# Antibody Fv variants against a bacterial MbtH-like protein

The target was a bacterial MbtH-like protein: MPSEEKPETIYRVVRNHEEQYSIWFTDRELPPGWDEAGRSGTKDECLAYIEEVWTDMRPLSLRKRMDEAS

The starting Fv, numbered sequentially along each chain, was: VH: QVQLVESGGGVVRPGRSLRLSCAASGFTLKNKRMNWVRQAPGKGLEWVAYIEHDGGNKYYRDSVKGRFTISRDDSKNTLYLQMNSLRTEDTAVYYCARLTFKAESPLLITVVFDVWGLGTTVTVSS VL: DIVMTQSPLSLSVTPGEPASISCRSSQSLVDSNGNNLLDWYLQKPGHSPQLLIYLGSYRDSGVPDRFSGSGSGTEYTLKISRVEAEDVGVYYCMQVKQIPFTFGQGTKLEIK

A model of the two together, with the target as the first chain:
Amino acid sequence: MPSEEKPETIYRVVRNHEEQYSIWFTDRELPPGWDEAGRSGTKDECLAYIEEVWTDMRPLSLRKRMDEAS
Amino acid sequence: QVQLVESGGGVVRPGRSLRLSCAASGFTLKNKRMNWVRQAPGKGLEWVAYIEHDGGNKYYRDSVKGRFTISRDDSKNTLYLQMNSLRTEDTAVYYCARLTFKAESPLLITVVFDVWGLGTTVTVSS
Amino acid sequence: DIVMTQSPLSLSVTPGEPASISCRSSQSLVDSNGNNLLDWYLQKPGHSPQLLIYLGSYRDSGVPDRFSGSGSGTEYTLKISRVEAEDVGVYYCMQVKQIPFTFGQGTKLEIK
Repeated sequence: MPSEEKPETIYRVVRNHEEQYSIWFTDRELPPGWDEAGRSGTKDECLAYIEEVWTDMRPLSLRKRMDEAS
Repeated sequence: QVQLVESGGGVVRPGRSLRLSCAASGFTLKNKRMNWVRQAPGKGLEWVAYIEHDGGNKYYRDSVKGRFTISRDDSKNTLYLQMNSLRTEDTAVYYCARLTFKAESPLLITVVFDVWGLGTTVTVSS
Repeated sequence: DIVMTQSPLSLSVTPGEPASISCRSSQSLVDSNGNNLLDWYLQKPGHSPQLLIYLGSYRDSGVPDRFSGSGSGTEYTLKISRVEAEDVGVYYCMQVKQIPFTFGQGTKLEIK
């Protein structure tokens, strides 16, 4: 395996109670309010997954307020 | 090389329709969030419309809601903007733009317009 | 809608001298995680816009280090430490906190 470059950092995809996504360390305790979203990889791999699964970027609380304000 | 090329602009009278196309090359449109942004002559940039990666959710600026429809055909790698009931205020160069995520570190994430098309000119005049 | 206000709207700079562009938003652009949801774009004459800065302060790949962004909340600044001829064009800030995404009016940078 040609290995001129250092290995890329591996992250895990996380999701909060507002249904927003981000990345987090694999070797640290999850930050309060965030859960694993079931994917790990390089930064680029995690961002590609986030692009696939984050269907509505508005925070959940905002979405609910907008639905109530008819 | 990644590129977006718009077409379908022209000169039309108010009340008419135009359909803009945006052909993507160097990447596949599938799973990408796409937007239209316009720029009136001598004016600044104005966001127009947004379509989710799967074609589900679509959002529009209030002034075009009900008149414009954004759509995509991933098999043709092409984004569209159907513009009905055109008004003189719609006169602008129309850009398509790819929205993508950027992250610097854990929890430090945003979206950006990382690829812009060349623009196509729409002129609505009597 | 979040209103974005840039100043100045026009700027004429001698090559090699610094430039500073200010962007103010009508409400905070900080999300619950402390992210500054503010981009800067440059539109060179005859070209489409290109990304310069995201998250208020991070340079996009290939952007020279003479460009820097700073600020938080409702006030943001783009600085060019030494202006070059290739830097001419119109600079826009844009908020990505909520739809509709909104731009500042633009700041035209010219060489004296």

All structures and binding effects described here were computed, and none was measured.

1. VH R33A lowered predicted affinity relative to the starting Fv, which remained the parent. In CDR-H1, the arginine had rested against target E51 and hydrogen-bonded to the target backbone at E51 and W54. Alanine made no lasting contact. New packing by VH K32 and VL F101 apparently could not replace a long side chain able to donate hydrogen bonds to backbone carbonyls.

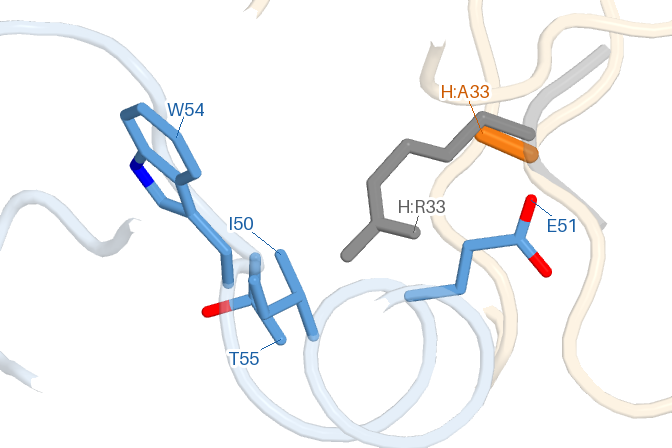
VH R33A is shown beside target I50, E51, W54 and T55, with the old side chain gray, the new one orange and target residues blue. In every panel, a dashed line is a polar contact in that particular model; a bond that most other predictions lack is treated as absent in the text.

2. VH Y59N left predicted binding about the same and was not kept. The CDR-H2 tyrosine had hydrogen-bonded to target D56 and lain against R58, whereas the shorter asparagine engaged neither. These contacts therefore seemed to contribute little.

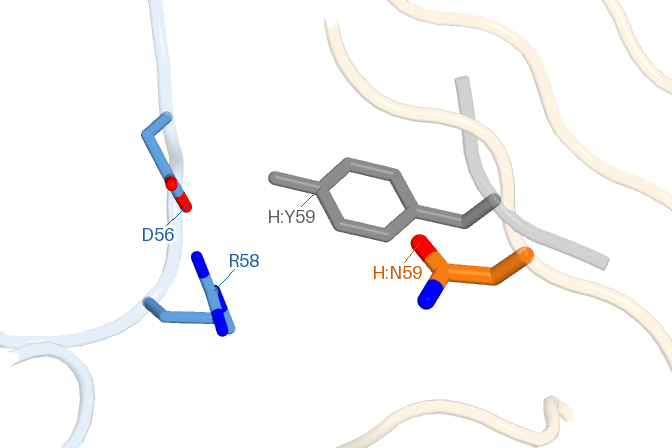
VH Y59N is shown with target D56 and R58.

3. VH F101Y + E104Q + L107D was predicted to impair binding severely and was discarded. In the parent's CDR-H3, F101 sat against target I50, E51, W54 and M57, while E104 only grazed target K43. VH L107 nestled against target W24, P31 and W34, its backbone bonded to S22 and I23. The edited Fv could not be placed reliably on the target. A carboxylate among those nonpolar rings was a plausible cause, although no edit was isolated.

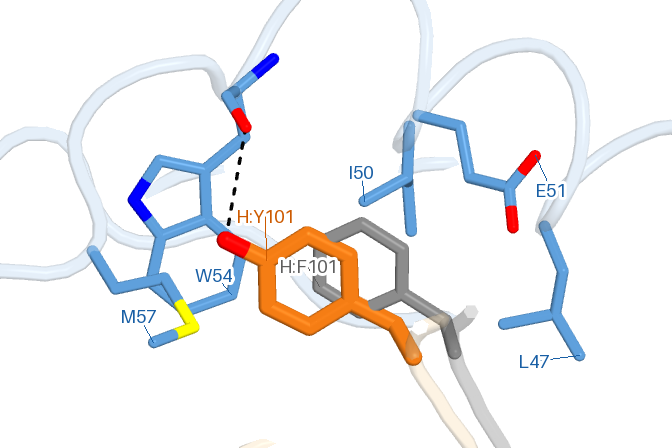
VH F101Y is shown with target L47, I50, E51, W54 and M57.

4. VH R33S + T100H + L107K scored far below the parent and was dropped. It removed the arginine that bonded to the target backbone, the threonine that bonded to target E51, and the leucine beside target W24 and W34. No dependable model of the complex emerged, so the new contacts were unknown. Lysine probably suited the leucine's nonpolar site poorly, but the arginine's loss could also have contributed, as design 1 suggested.

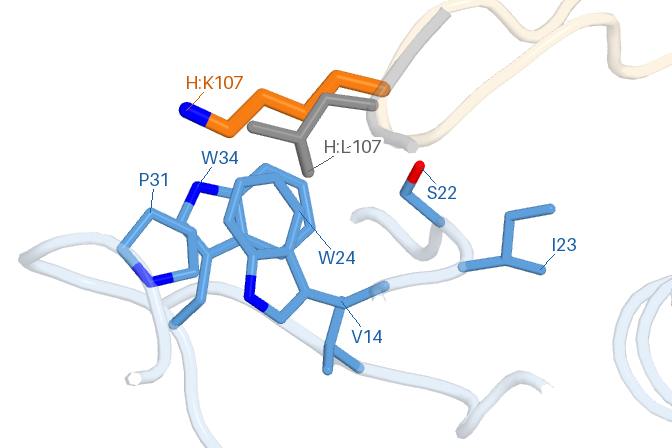
VH L107K is shown with target S22, I23, W24, P31 and W34.

5. With VH F101T + P106W + L107A, predicted affinity fell sharply, and the parent stood. VH P106 had fitted against target Y11, W24 and F25. The edits put a bulky indole in place of this compact, rigid residue and shrank the hydrophobic side chains at VH 101 and 107. Lost packing or a distorted loop could have been responsible, but the binding geometry was too uncertain to tell.

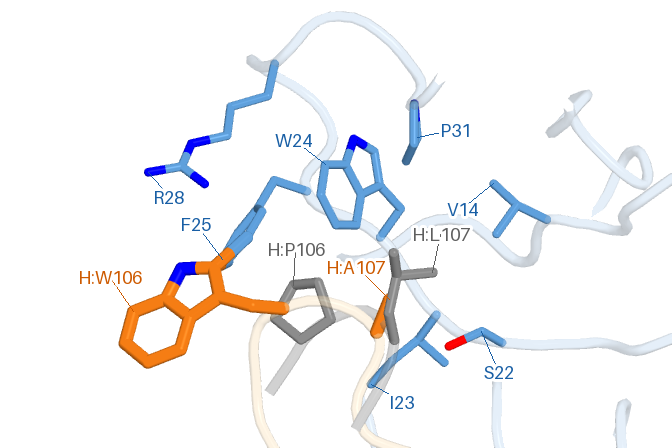
VH P106W + L107A is shown with target residues including I23, W24, F25 and P31.

6. VH S105G raised predicted affinity greatly, and this design became the parent. Serine had only brushed target I23, and glycine lay just as lightly against Y11 and I23, while nearby VH A103 gained packing against target K43. These modest changes hardly explained so large an effect. Glycine tolerates backbone angles that strain other residues, so it may have let CDR-H3 settle more comfortably.

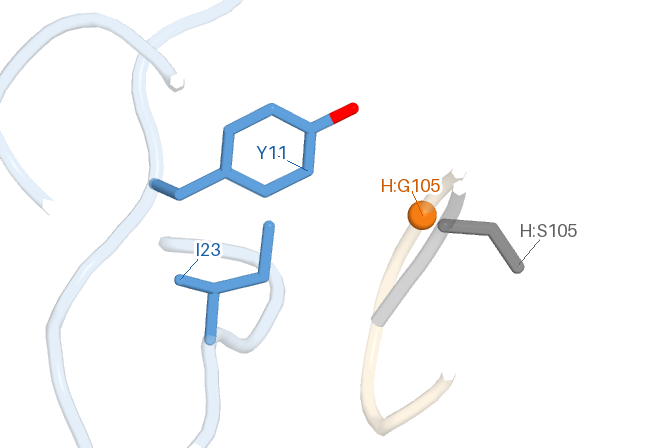
VH S105G is shown with target Y11 and I23.

7. VH N57I scored about level with the parent and was not adopted. A hydrogen bond from this CDR-H2 position to target D56 gave way to packing against the same residue, and VH P106 lost its packing with target Y11. The position appeared to accept either polar or nonpolar contact.

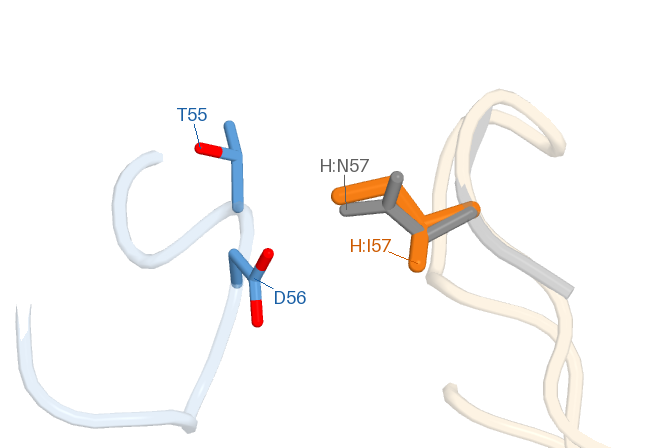
VH N57I is shown with target T55 and D56.

8. VH N31Y + Y59E + F101R made little difference to predicted binding and was set aside. The new tyrosine pressed more closely on target E51 and E52, whereas the glutamate gave up hydrogen bonds to target D56 and R58. VH R101 kept the backbone bond to target E51 and packing with E51 and W54, but lost I50 and M57. Neighboring contacts also shifted. Arginine's long aliphatic stem may have partly replaced the phenyl ring, or gains elsewhere may have masked a loss.

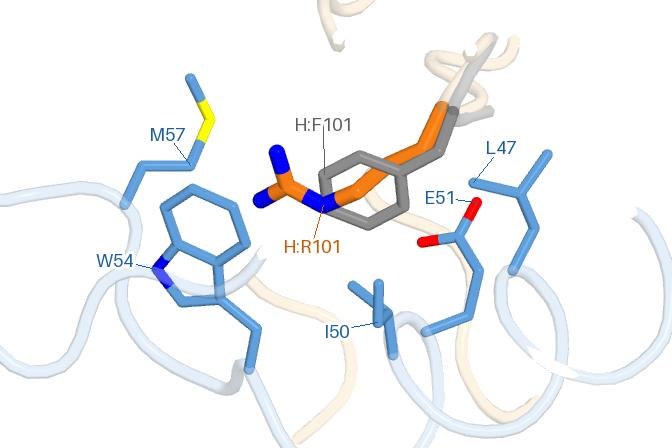
VH F101R is shown with target L47, I50, E51, W54 and M57.

9. The calculation was indifferent to VL S32N, and the parent was retained. The CDR-L1 serine had been in marginal contact with target Q20, and asparagine found no stable partner. Little was apparently at stake here in this parent.

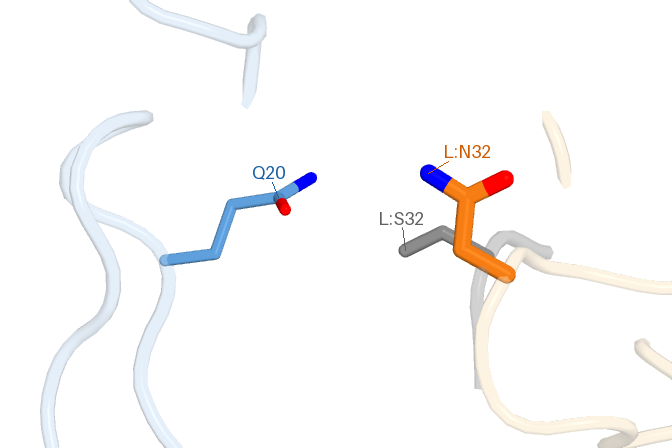
VL S32N is shown with target Q20.

10. VH H53S was predicted to improve binding and was carried forward. The CDR-H2 histidine had bonded to the backbone of target E52 and leaned on E52 and T55, while serine merely skimmed target E51 and T55. However, VH E52 gained a hydrogen bond to the backbone of target M57, and VH D54 came to rest on target T55. The smaller side chain may have given its neighbors room to fit better.

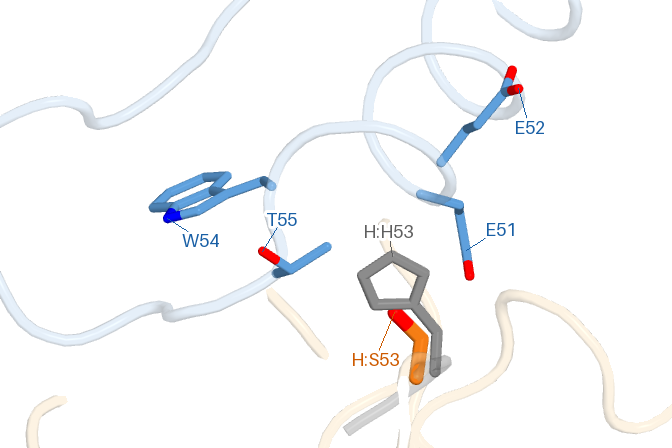
VH H53S is shown with target E51, E52, W54 and T55.

11. VH R33S + Y50F + L108D was strongly disfavored by the calculation and was rejected. Serine lost the arginine's salt bridge to target E51 and its bonds to the target backbone. Phenylalanine sat more firmly against target M57, and aspartate, like the leucine before it, scarcely reached target S22. Although VH K32 gained a salt bridge to target E51, VH F101 lost its backbone bond to that residue and VH A103 its packing with target K43. The arginine's removal was a likely contributor, but its share could not be separated.

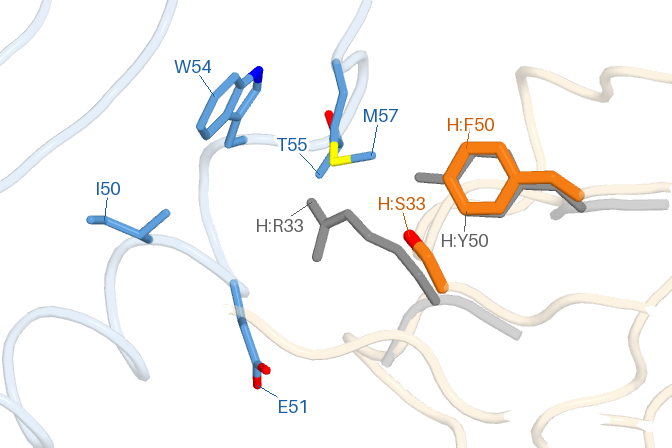
VH R33S + Y50F is shown with target I50, E51, W54, T55 and M57.

12. Predicted affinity rose with VH E104P + VL L29V + VL S32N, which became the parent. Where the glutamate had made no persistent contact, VH P104 hydrogen-bonded through its backbone to target K43. VL N32 now bonded to target Q20 and VL N33 to target N16, while VL 29 stayed out of contact. VH A103 and I109 gained packing against target I23 and I50, respectively. Proline may have stiffened CDR-H3 in a suitable shape. VL S32N alone had been neutral in an earlier parent, and no single edit could be credited.

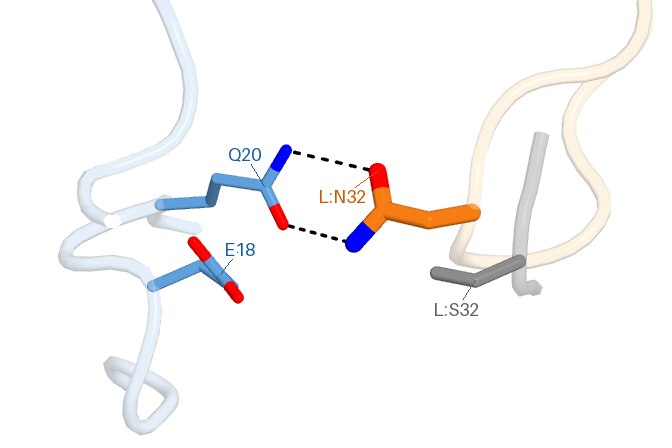
VL S32N is shown with target E18 and Q20.

13. VH N31R produced no appreciable change in predicted affinity and was not kept. The CDR-H1 asparagine had lain against target E51 and E52, which arginine touched only loosely. No salt bridge formed, suggesting that a positive charge merely near these glutamates was not enough.

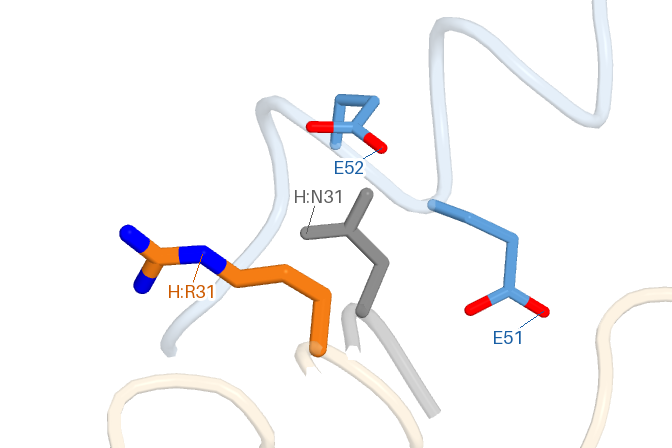
VH N31R is shown with target E51 and E52.

14. VH R33Q scored below the parent, so arginine stayed. Glutamine preserved packing against target M57 and bonded to the backbone of T55, but lost the salt bridge to E51 and the bond to the W54 backbone. VH F101 also lost its backbone bond to target E51, which now paired with VH K32. Together with design 1, this suggested that the site called for arginine's combination of reach, charge and hydrogen bonding.

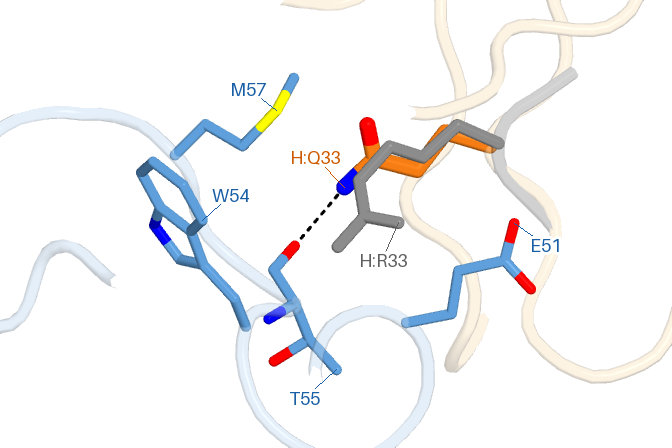
VH R33Q is shown with target E51, W54, T55 and M57.

15. VH N57R was neither favored nor disfavored by the calculation, and the parent was unchanged. In place of asparagine's hydrogen bond to target D56, arginine lay along D56, formed a salt bridge with it and bonded to the backbone of target T55. It also approached target R58, whose like charge may have offset these gains.

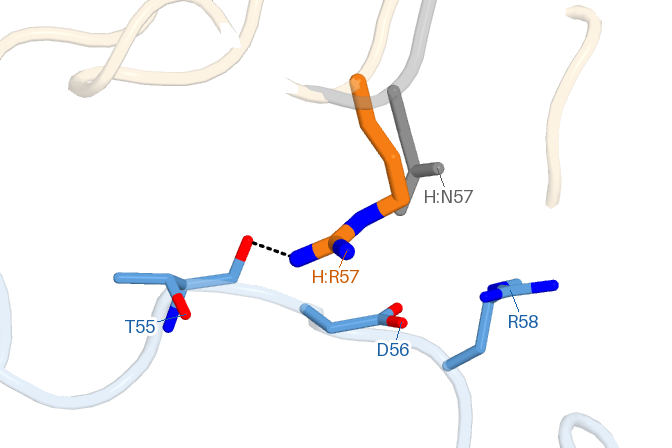
VH N57R is shown with target T55, D56 and R58.

16. Predicted affinity held steady with VH E52R, which was not adopted. The CDR-H2 glutamate had rested on target T55, close to the similarly charged D56. Arginine contacted both without forming a salt bridge. The apparent repulsion had probably cost little.

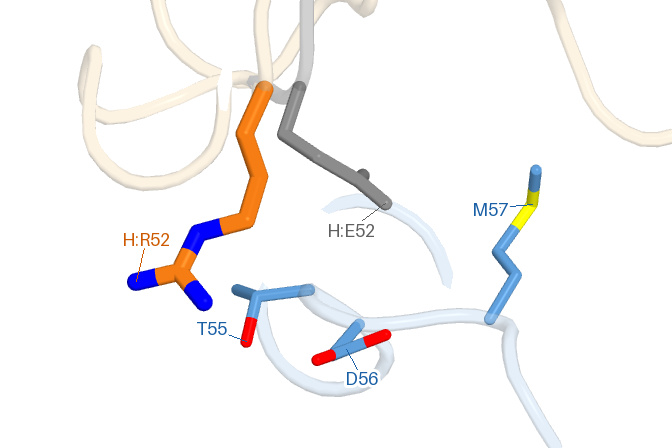
VH E52R is shown with target T55, D56 and M57.

17. VH E52D scored on a par with the parent and was not retained. The shorter aspartate no longer sat close to target D56, but kept only a glancing contact with T55. Taken with design 16, this implied that neither charge nor length mattered much here.

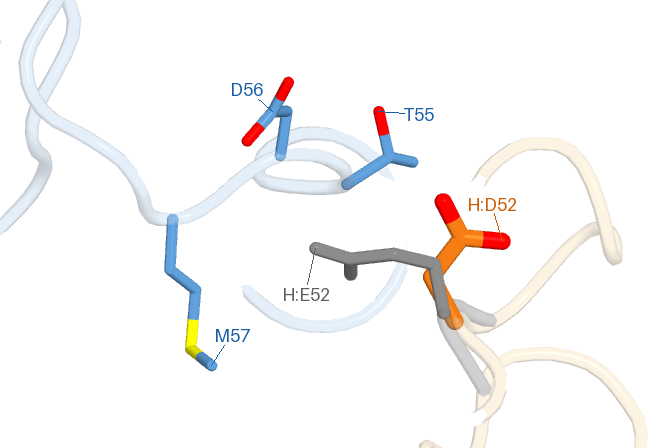
VH E52D is shown with target T55, D56 and M57.

18. VH T100V left predicted binding essentially unchanged, and threonine was kept. Valine has a similar shape but lacks the hydroxyl, so the hydrogen bond from this CDR-H3 position to target E51 dwindled to a light touch. The bond seemed dispensable, perhaps because VH R33 and F101 also engaged that glutamate.

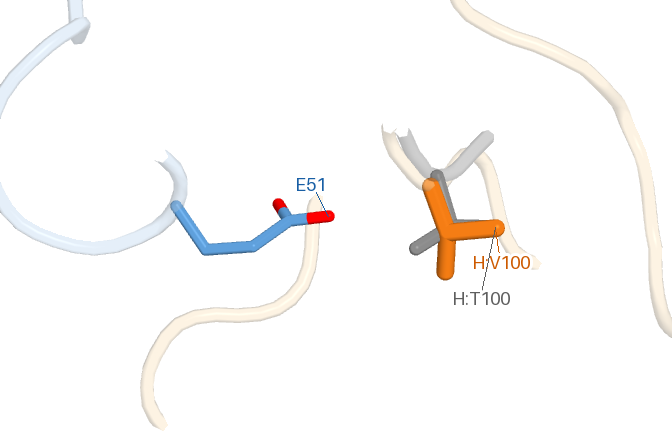
VH T100V is shown with target E51.

Design 12 was the best overall, with predicted affinity far above that of the starting Fv. It carried VH H53S + E104P + S105G and VL L29V + S32N, and its interface was modelled with confidence.

Its sequence was: VH: QVQLVESGGGVVRPGRSLRLSCAASGFTLKNKRMNWVRQAPGKGLEWVAYIESDGGNKYYRDSVKGRFTISRDDSKNTLYLQMNSLRTEDTAVYYCARLTFKAPGPLLITVVFDVWGLGTTVTVSS VL: DIVMTQSPLSLSVTPGEPASISCRSSQSVVDNNGNNLLDWYLQKPGHSPQLLIYLGSYRDSGVPDRFSGSGSGTEYTLKISRVEAEDVGVYYCMQVKQIPFTFGQGTKLEIK

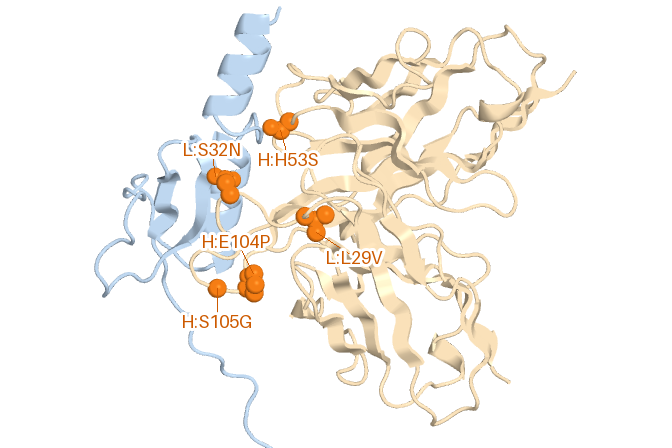
The whole final complex is shown with the target pale blue, the binder pale orange and the side chains that differ from the start as orange spheres.

The predictions favored a binder that engaged the region around target E51 and W54 while laying CDR-H3 along the target strand from S22 to W24. The clearest side-chain preference was for arginine at VH 33, which reached both the E51 carboxylate and the W54 backbone of the target. VH F101 covered target I50, W54 and M57, although arginine was tolerated there in one combination. VH P106 and L107 supplied nonpolar surfaces for the rings around target W24, though their importance was inferred only from contacts and combined edits.

Around this core, the calculation favored glycine at VH 105 and the small serine at VH 53. It also favored, as a set, proline at VH 104, valine at VL 29 and asparagine at VL 32, the last bonding to target Q20. VH 31, 52, 57, 59 and 100 tolerated the substitutions tried, and adding arginine near acidic target residues brought no predicted gain. The changes the predictions argued against were replacing VH R33 with a shorter, neutral residue and, less certainly, putting a charged or very small residue at VH 107 or a bulky one at VH 106.